# Reshaping a minibinder against an actinomycete cupin

The target is a cupin domain-containing protein from Actinomycetes, possibly one domain of it: MSAEHAHLPPGVEVIATLPEAPARIPAGAEARTIRVTLPPGDPGAPPHRHPGPLFGYVTQGEILFELEGQPPRVLKAGDALFEPGGDVIHYQGGNNLPDAQSQLVVTMFAPPGSPVLTVVSAEELAERRHLRVPQPGRPDPVRNREAPGSRRA

The starting binder is a helical miniprotein of 87 residues: DEEDEEEEIERRAAEYREYLAENGLEDVLIRRYSSFGVDLDSEEGWKVVIVFLYSIYDENSSGDDESFLDYLRDKIGSYLLNLARSR

The two are predicted to dock like this:
């Protein structure tokens, strides 16, 4: 039981604490609150970056969520999320439900006029592939890593 | 090997684009992914999208009956057409 709980009024609960909260939102940044609605099975955006930090909350359904350096995980309605933005690649954010809608609301702090996201090039994704963390409990497909005479380079 | 498969998918991105066009999905994908700022007038933009869709297919494929082409036609097409109609 942390001191943070001891200082909260009745009916107030901390549901997420960011280990590296943005120490500062850049001067001149605006806050944009964005609702993302994903039809059943929608894979979402390709791997991308955000121009600034964003804080979100899943309002409906389930989101498959993966940031660079972390294993993919499923966020359900009621779960909070945080993306530091900047250099961190957001690999997955699609609807984890094949037959139902999912929805989240995020607030992003970024310079006025910034795009919501910028898609990462295939070349950079290849260079950064080693930074992705496999999903726990799902083994990588094992093929002959030393495949004889294969086109594997 | 997964790396060999991704490289093959990249090399075949134009073929997958043509397949999507034959199935009435090219304009839908252009609309969906251009909203993310992907330049789908370029082969590089299509490579990014196709490889991304393949990675989702590969992670979600648990059966040995569904090919990537089936996934593109049947699953992605249905989802994206629903999104396009929501206007």
């Amino acid at each position: 039981m942390s001191a943070e709980h001891a200082h909260l009024p009745p009916g107030v609960e901390v549901i997420a604490t960011l280990p590296e909260a943005p120490a500062r939102i850049p001067a001149g940044a605006e806050a944009r609150t964005i609702r993302v609605t994903l039809p059943p099975g929608d894979p979402g955006a390709p791997p991308h970056r955000h121009p600034g930090p964003l804080f979100g909350y899943v309002t409906q359904g389930e989101i498959l969520f993966e940031l660079e350096g972390q294993p993919p995980r499923v966020l359900k309605a009621g779960d909070a999320l945080f993306e530091p933005g900047g250099d961190v690649i957001h690999y997955q954010g699609g609807n984890n439900l094949p037959d139902a809608q999912s929805q989240l609301v995020v607030t992003m702090f970024a310079p006025p006029g910034s795009p919501v996201l910028t898609v990462v090039s295939a070349e950079e994704l290849a260079e950064r592939r080693h930074l992705r963390v496999p999903q726990p409990g799902r083994p990588d497909p094992v093929r002959n890593r030393e495949a004889p005479g294969s086109r594997r380079a | 090997d997964e790396e060999d498969e991704e490289e093959e998918i990249e090399r075949r991105a134009a073929e997958y684009r043509e397949y999507l066009a034959e199935n009435g999905l090219e304009d839908v994908l252009i609309r969906r992914y251009s909203s993310f700022g992907v330049d789908l007038d370029s082969e590089e933009g299509w490579k990014v999208v196709i490889v991304f869709l393949y990675s989702i297919y590969d992670e979600n494929s648990s059966g040995d009956d569904e090919s990537f082409l089936d996934y593109l036609r049947d699953k992605i097409g249905s989802y994206l057409l629903n999104l396009a109609r929501s206007r």

The site centres on a proline-rich target loop running from Pro39 to Pro47, which meets the binder's second, third and fourth helices. Other contacts involve the target's Gln92, its stretch from Leu117 to Ala122, and its Arg129 and Arg138.

All structures and outcomes here come from prediction, and none is measured. Every change is made in the binder, and each variant is compared with the current lead, initially the starting design.

## 1. Positions 1, 32, 38 and 76

Changing aspartate 1 to glutamate, arginine 32 to methionine, valine 38 to threonine and isoleucine 76 to arginine makes the modelled interface deteriorate sharply. The variant cannot be placed reliably. In the current lead, Arg32 forms a salt bridge with target Asp42, while Val38 and Ile76 rest against target Val119 and Pro43. Putting polar groups into those nonpolar contacts may be costly, but no single change can be blamed.

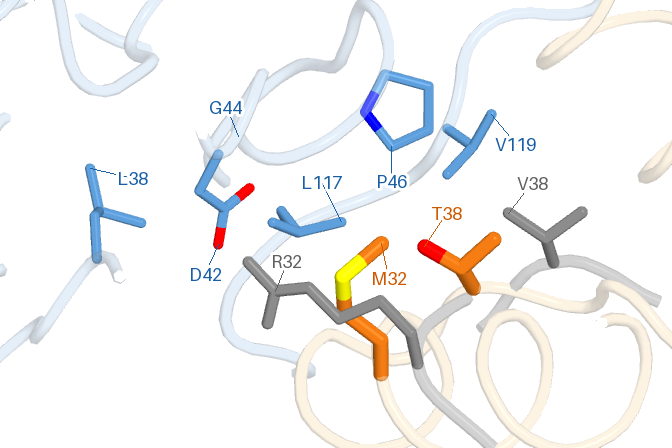
Arginine 32 to methionine and valine 38 to threonine near target Asp42 and Val119, with old side chains gray, new ones orange and target residues blue. Each close-up shows one of several predicted models, with close polar atoms joined by dashes; the text counts only contacts that most of the models share.

## 2. Positions 33, 38, 52 and 53

This variant takes tyrosine 33 to phenylalanine, valine 38 to asparagine, phenylalanine 52 to histidine and leucine 53 to arginine. The predicted effect is strongly negative, with no dependable arrangement of the complex. All four original residues touch the target: Tyr33 at Pro46, Val38 at Val119, Phe52 along Pro43 to Pro47, and Leu53 at Pro43. A charge beside that proline could be unfavorable, though the changes cannot be judged separately.

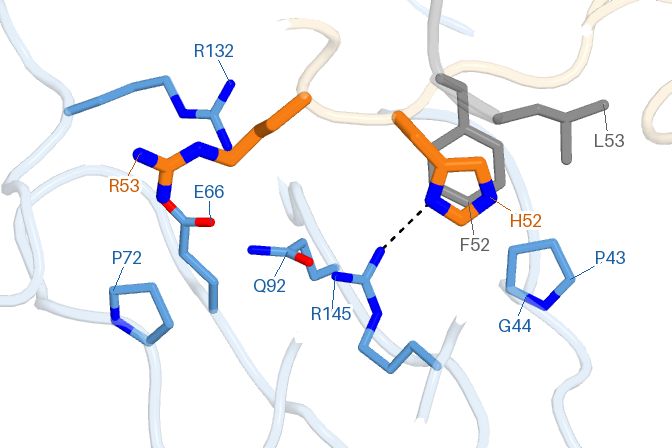
Phenylalanine 52 to histidine and leucine 53 to arginine, with target Pro43, Gly44 and Gln92.

## 3. Positions 3, 4, 48 and 52

With glutamate 3 to lysine, aspartate 4 to proline, valine 48 to lysine and phenylalanine 52 to glutamate, the modelled interface deteriorates badly. No trustworthy complex emerges. The first two positions had little or no contact, but Val48 lay against target Ser121 and Ala122, and Phe52 covered the proline-rich loop. Both become charged, and burying charges on an uncharged surface probably costs too much hydration.

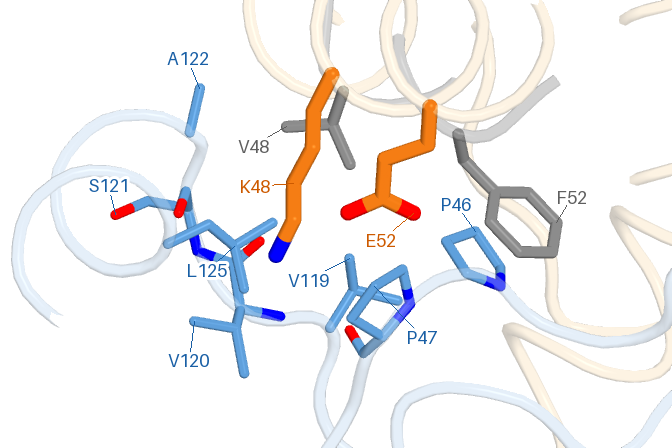
Phenylalanine 52 to glutamate and valine 48 to lysine, overlaid on the earlier design's pose beside target Pro46, Pro47, Ser121 and Ala122.

## 4. Position 36

Changing phenylalanine 36 to methionine leaves the modelled interface about as good as before. The ring touched target Gly44, Ala45, Pro46 and Leu117, whereas methionine reaches only Ala45. As the binder resettles, its Tyr33 and Tyr79 gain hydrogen bonds to the target's Gly44 backbone and Asp42 respectively, perhaps compensating. Phe36 stays.

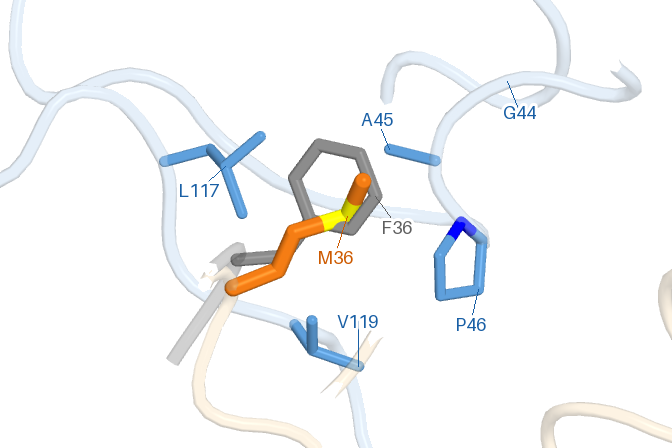
Phenylalanine 36 to methionine beside target Gly44, Ala45, Pro46 and Leu117.

## 5. Positions 33 and 61

Tyrosine 33 to valine and serine 61 to proline together have a strongly negative predicted effect. The binder's placement becomes uncertain. Tyr33 lay against target Pro46, which valine may be too short to reach. Ser61 made a backbone hydrogen bond to target Arg138, and proline could distort the helix end there.

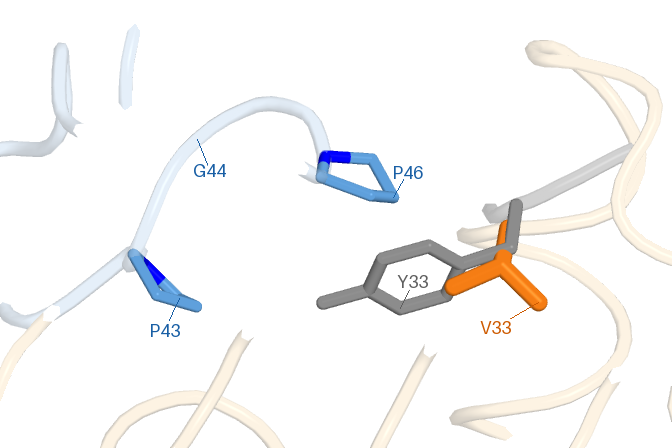
Tyrosine 33 to valine near target Pro43, Gly44 and Pro46.

## 6. Positions 4, 36, 52 and 53

The changes are aspartate 4 to tyrosine, phenylalanine 36 to leucine, phenylalanine 52 to alanine and leucine 53 to phenylalanine. The modelled interface deteriorates severely, leaving no credible docking. Two rings that covered target Gly44 to Pro46 disappear, while a bulkier residue replaces the leucine against target Pro43. A loss of shape complementarity seems likely.

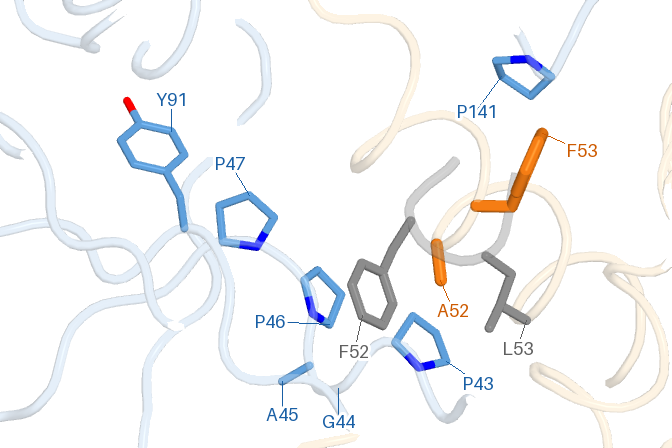
Phenylalanine 52 to alanine and leucine 53 to phenylalanine beside target Pro43 to Pro47.

## 7. Position 61

For serine 61 to lysine, the predicted effect is neutral. The binder moves, the backbone hydrogen bond to target Arg138 disappears, and lysine finds no lasting partner. That bond appears dispensable, and the current lead is unchanged.

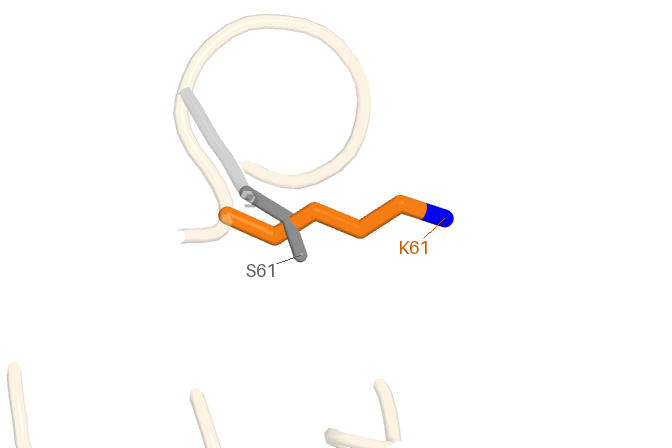
Serine 61 to lysine, with no target residue near enough to draw.

## 8. Position 60

When asparagine 60 goes to lysine, the modelled interface improves. Asparagine had no regular partner, but with the binder repositioned, lysine hydrogen-bonds to the backbone of target Asn95. Its length plausibly brings a donor within reach of a carbonyl. This variant becomes the current lead.

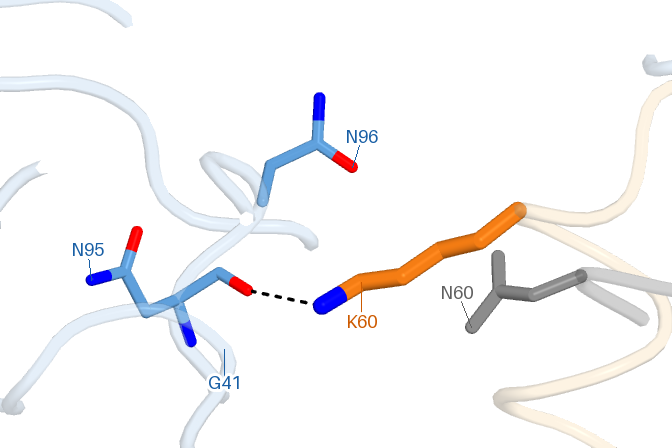
Asparagine 60 to lysine near target Gly41, Asn95 and Asn96.

## 9. Position 52

Phenylalanine 52 to histidine, this time alone, has a positive predicted effect. Histidine keeps most of the old ring's contacts, touching target Pro43, Ala45, Pro46 and Pro47, and adds hydrogen bonds to the backbone of Pro43 and Ala45. The binder adjusts, its Arg32 gaining a bond to the target's Gly44 backbone.

A flat ring with polar nitrogens seems well suited to a loop offering both proline surfaces and accessible backbone. His52 is carried forward, and the result suggests that variant 2 suffered from its other changes or their combination.

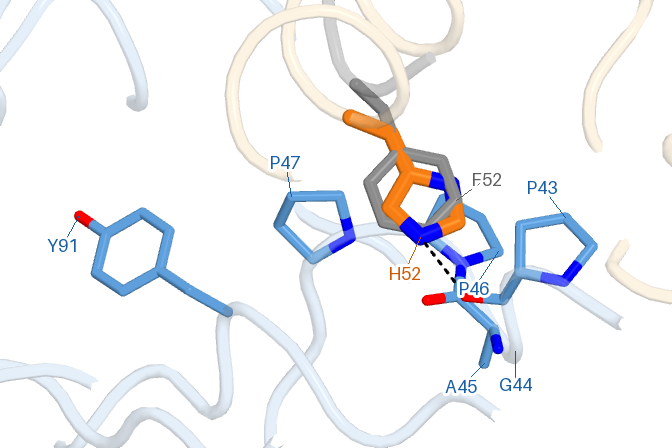
Phenylalanine 52 to histidine against target Pro43, Ala45, Pro46 and Pro47.

## 10. Positions 2, 52, 58 and 60

Next come glutamate 2 to histidine, histidine 52 to asparagine, aspartate 58 to serine and lysine 60 to tyrosine. The modelled interface deteriorates markedly. Asn52 retains only target Pro47 and loses both backbone bonds, suggesting that polarity cannot replace the ring. Tyr60 touches target Leu64 and gives up the lysine's hydrogen bonds, which in the current lead go to target Asn96. Either loss could contribute.

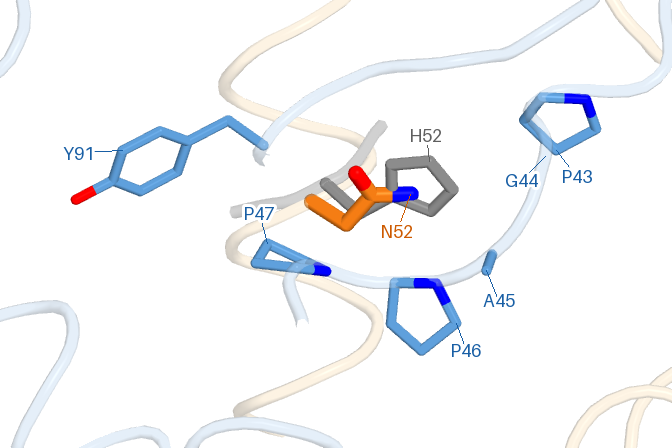
Histidine 52 to asparagine beside target Pro43 to Pro47.

## 11. Positions 12 and 55

The modelled interface improves with arginine 12 to tyrosine and serine 55 to aspartate. Ser55 hydrogen-bonded to target Arg132, and aspartate turns this into a salt bridge. Position 12 has no persistent contact before or after, so charge pairing is the likelier explanation, although it is not isolated. The binder also moves, with its Glu5 replacing Glu6 opposite target Arg129. Both changes enter the current lead.

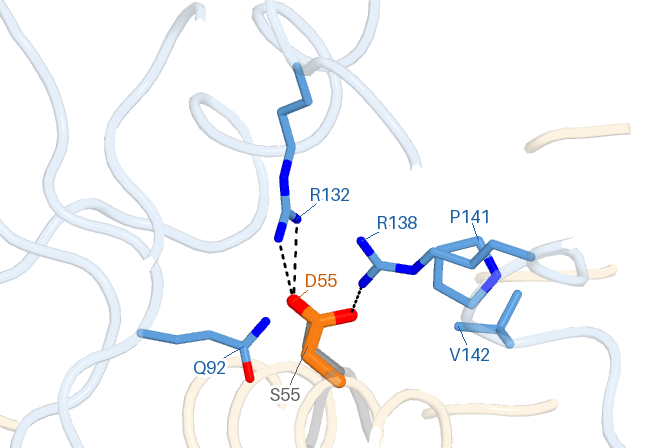
Serine 55 to aspartate near target Arg132 and Arg138.

## 12. Position 60

Changing lysine 60 to arginine has essentially no predicted effect. Arginine keeps the hydrogen bond that lysine now makes to the target's Asn95 backbone, but loses its contact with Asn96. Either long, basic donor apparently serves, and lysine is retained.

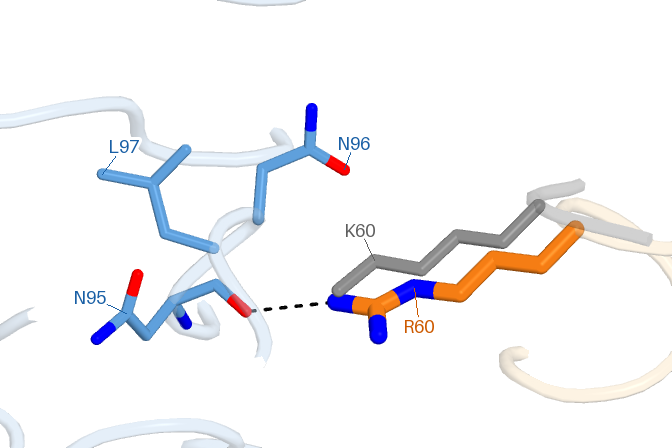
Lysine 60 to arginine beside target Asn95, Asn96 and Leu97.

## 13. Positions 32 and 56

With arginine 32 to isoleucine and isoleucine 56 to leucine, the modelled interface holds roughly steady. Leu56 preserves the contact with target Pro43. Ile32 gives up the salt bridge to target Asp42, which therefore looks nonessential here, though a new hydrogen bond from binder Glu59 to target Gln135 may offset it. Neither change is kept.

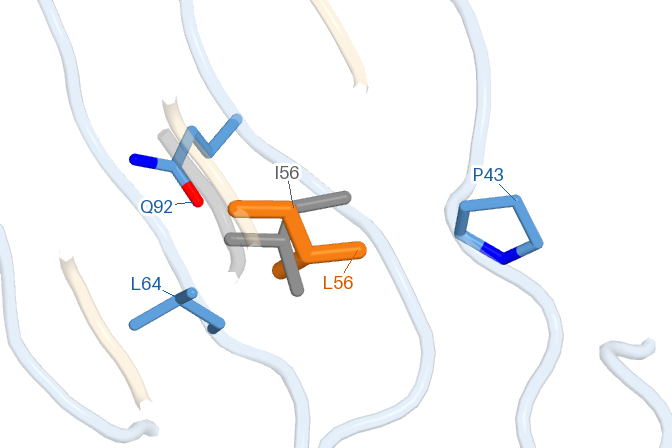
Isoleucine 56 to leucine near target Pro43, Leu64 and Gln92.

## 14. Positions 12, 55, 64 and 68

Combining tyrosine 12 to leucine, aspartate 55 to glutamate, aspartate 64 to asparagine and phenylalanine 68 to serine has a strongly negative predicted effect. Glu55 still pairs with target Arg132, and the other three positions make no sustained contact, so their own contacts do not explain it. The binder moves, however: its Asp58 loses a salt bridge to target Arg138, and its Glu59 leaves target Leu64 and Pro72. The longer acid or altered packing within the binder might be responsible.

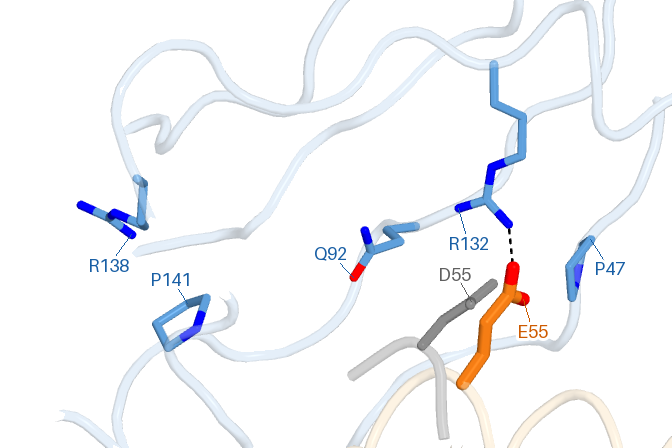
Aspartate 55 to glutamate near target Arg132 and Arg138.

## 15. Positions 12, 52, 61 and 69

Under tyrosine 12 to arginine, histidine 52 to asparagine, serine 61 to tryptophan and leucine 69 to tyrosine, the modelled interface deteriorates steeply. No reliable binding geometry remains. Of the four, only His52 consistently engaged the target. Asn52 again accompanies a large loss, though bulkier residues at 61 and 69 could also disturb the binder.

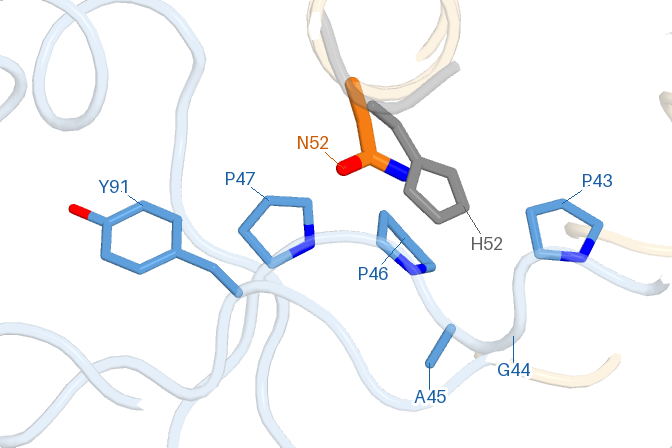
Histidine 52 to asparagine, with target Pro43, Ala45, Pro46 and Pro47.

## 16. Positions 48, 54, 59 and 62

This variant carries valine 48 to isoleucine, tyrosine 54 to histidine, glutamate 59 to isoleucine and serine 62 to glycine, and the predicted effect is positive. Ile48 keeps target Pro46 and exchanges Ser121 for Val119. Ile59 keeps target Leu64 and Pro72 and adds Gln92. His54 and Gly62 make little or no contact, and binder Lys60 loses its bond to target Asn95.

Better matching of hydrocarbon to nonpolar surface is a reasonable inference, especially where a carboxylate faced leucine and proline. The credit belongs to the set, and all four changes are carried forward.

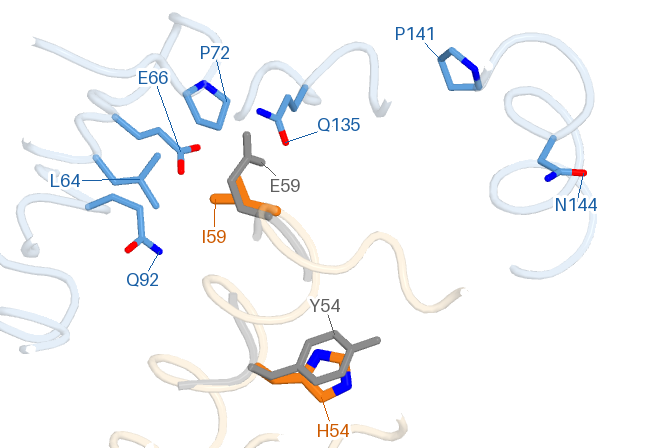
Glutamate 59 to isoleucine and tyrosine 54 to histidine, with target Leu64, Pro72, Gln92 and Pro141.

## 17. Positions 48 and 56

After isoleucine 48 to tyrosine and isoleucine 56 to serine, the modelled interface deteriorates. Tyr48 reaches further, adding target Ala122, Leu125 and a hydrogen bond to the Val120 backbone, but binder Glu44 loses its hold on target Ser121 and Ala122. Ser56 trades the nonpolar contact with target Pro43 for a hydrogen bond to Gln92. The new contacts apparently fail to repay those displaced.

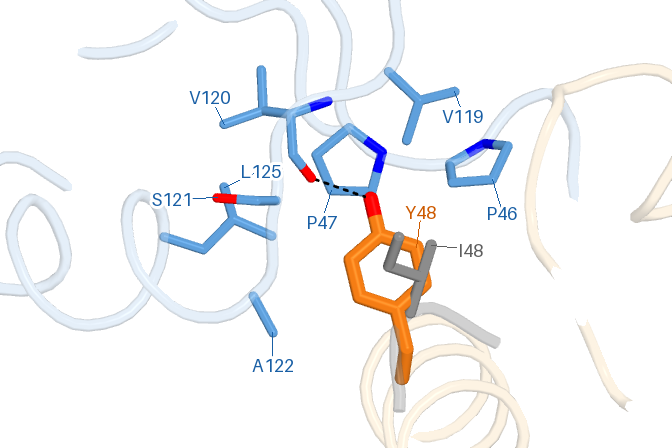
Isoleucine 48 to tyrosine among target Pro46, Val119, Val120, Ala122 and Leu125.

## 18. Positions 32 and 79

For arginine 32 to phenylalanine with tyrosine 79 to histidine, the predicted effect is strongly negative. Phe32 lies against target Asp42 and Pro43, with no salt bridge. His79 reaches toward target Pro39 and bonds to the Pro40 backbone, abandoning the tyrosine's hydrogen bond to Asp42. That acid thus loses both polar partners and gains a nonpolar neighbor, which may explain the contrast with variant 13, where Tyr79 remained.

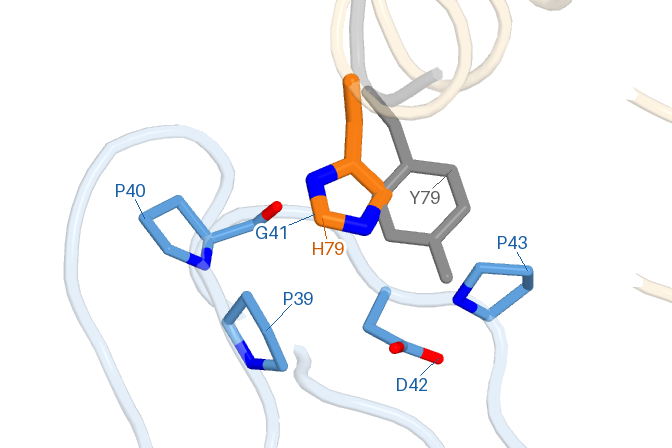
Tyrosine 79 to histidine along target Pro39 to Pro43.

## The final design

Variant 16 is the best overall, with a confidently predicted interface that is much improved over the start. It carries Tyr12, Ile48, His52, His54, Asp55, Ile59, Lys60 and Gly62.

Its sequence is: DEEDEEEEIERYAAEYREYLAENGLEDVLIRRYSSFGVDLDSEEGWKIVIVHLHDIYDIKSGGDDESFLDYLRDKIGSYLLNLARSR

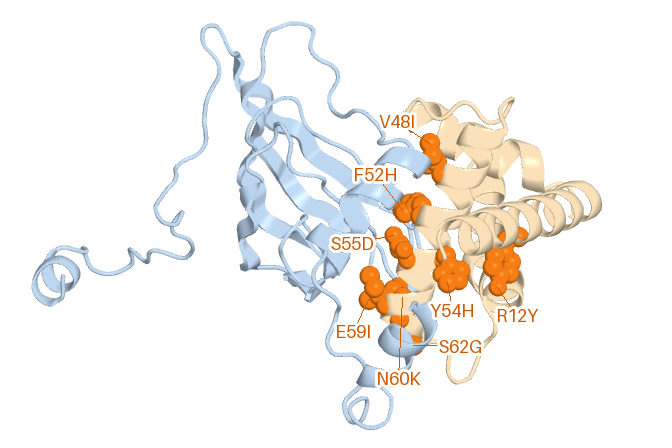
The final complex, with the target pale blue, the binder pale orange and side chains that differ from the start as orange spheres.

## What this target wants

The predictions favor a close cover over the target's Pro43 to Pro47. At binder position 52, histidine does best, combining a ring with backbone hydrogen bonds. Tyr33, Phe36, Leu53 and Ile56 complete the cover, with methionine tolerated at 36 and leucine at 56. Aliphatic residues appear to suit position 38 against target Val119, position 48 against Pro46 and Val119, and position 59 against Leu64 and Pro72.

Around this centre, the models favor aspartate at 55 for target Arg132, a long basic residue at 60 near target Asn95 and Asn96, and a polar partner for target Asp42, supplied by binder Tyr79 and Arg32. Binder Glu5 pairs with target Arg129, and Glu44 meets target Ser121 and Ala122.

The predictions discourage charges at 48, 52, 53 or 76, loss of the ring at 52, small polar residues at 38 or 56, and removal of both partners of target Asp42. These cautions come from combined changes, so they are less certain than the preferences at 52 and 60, where single changes improve the modelled interface.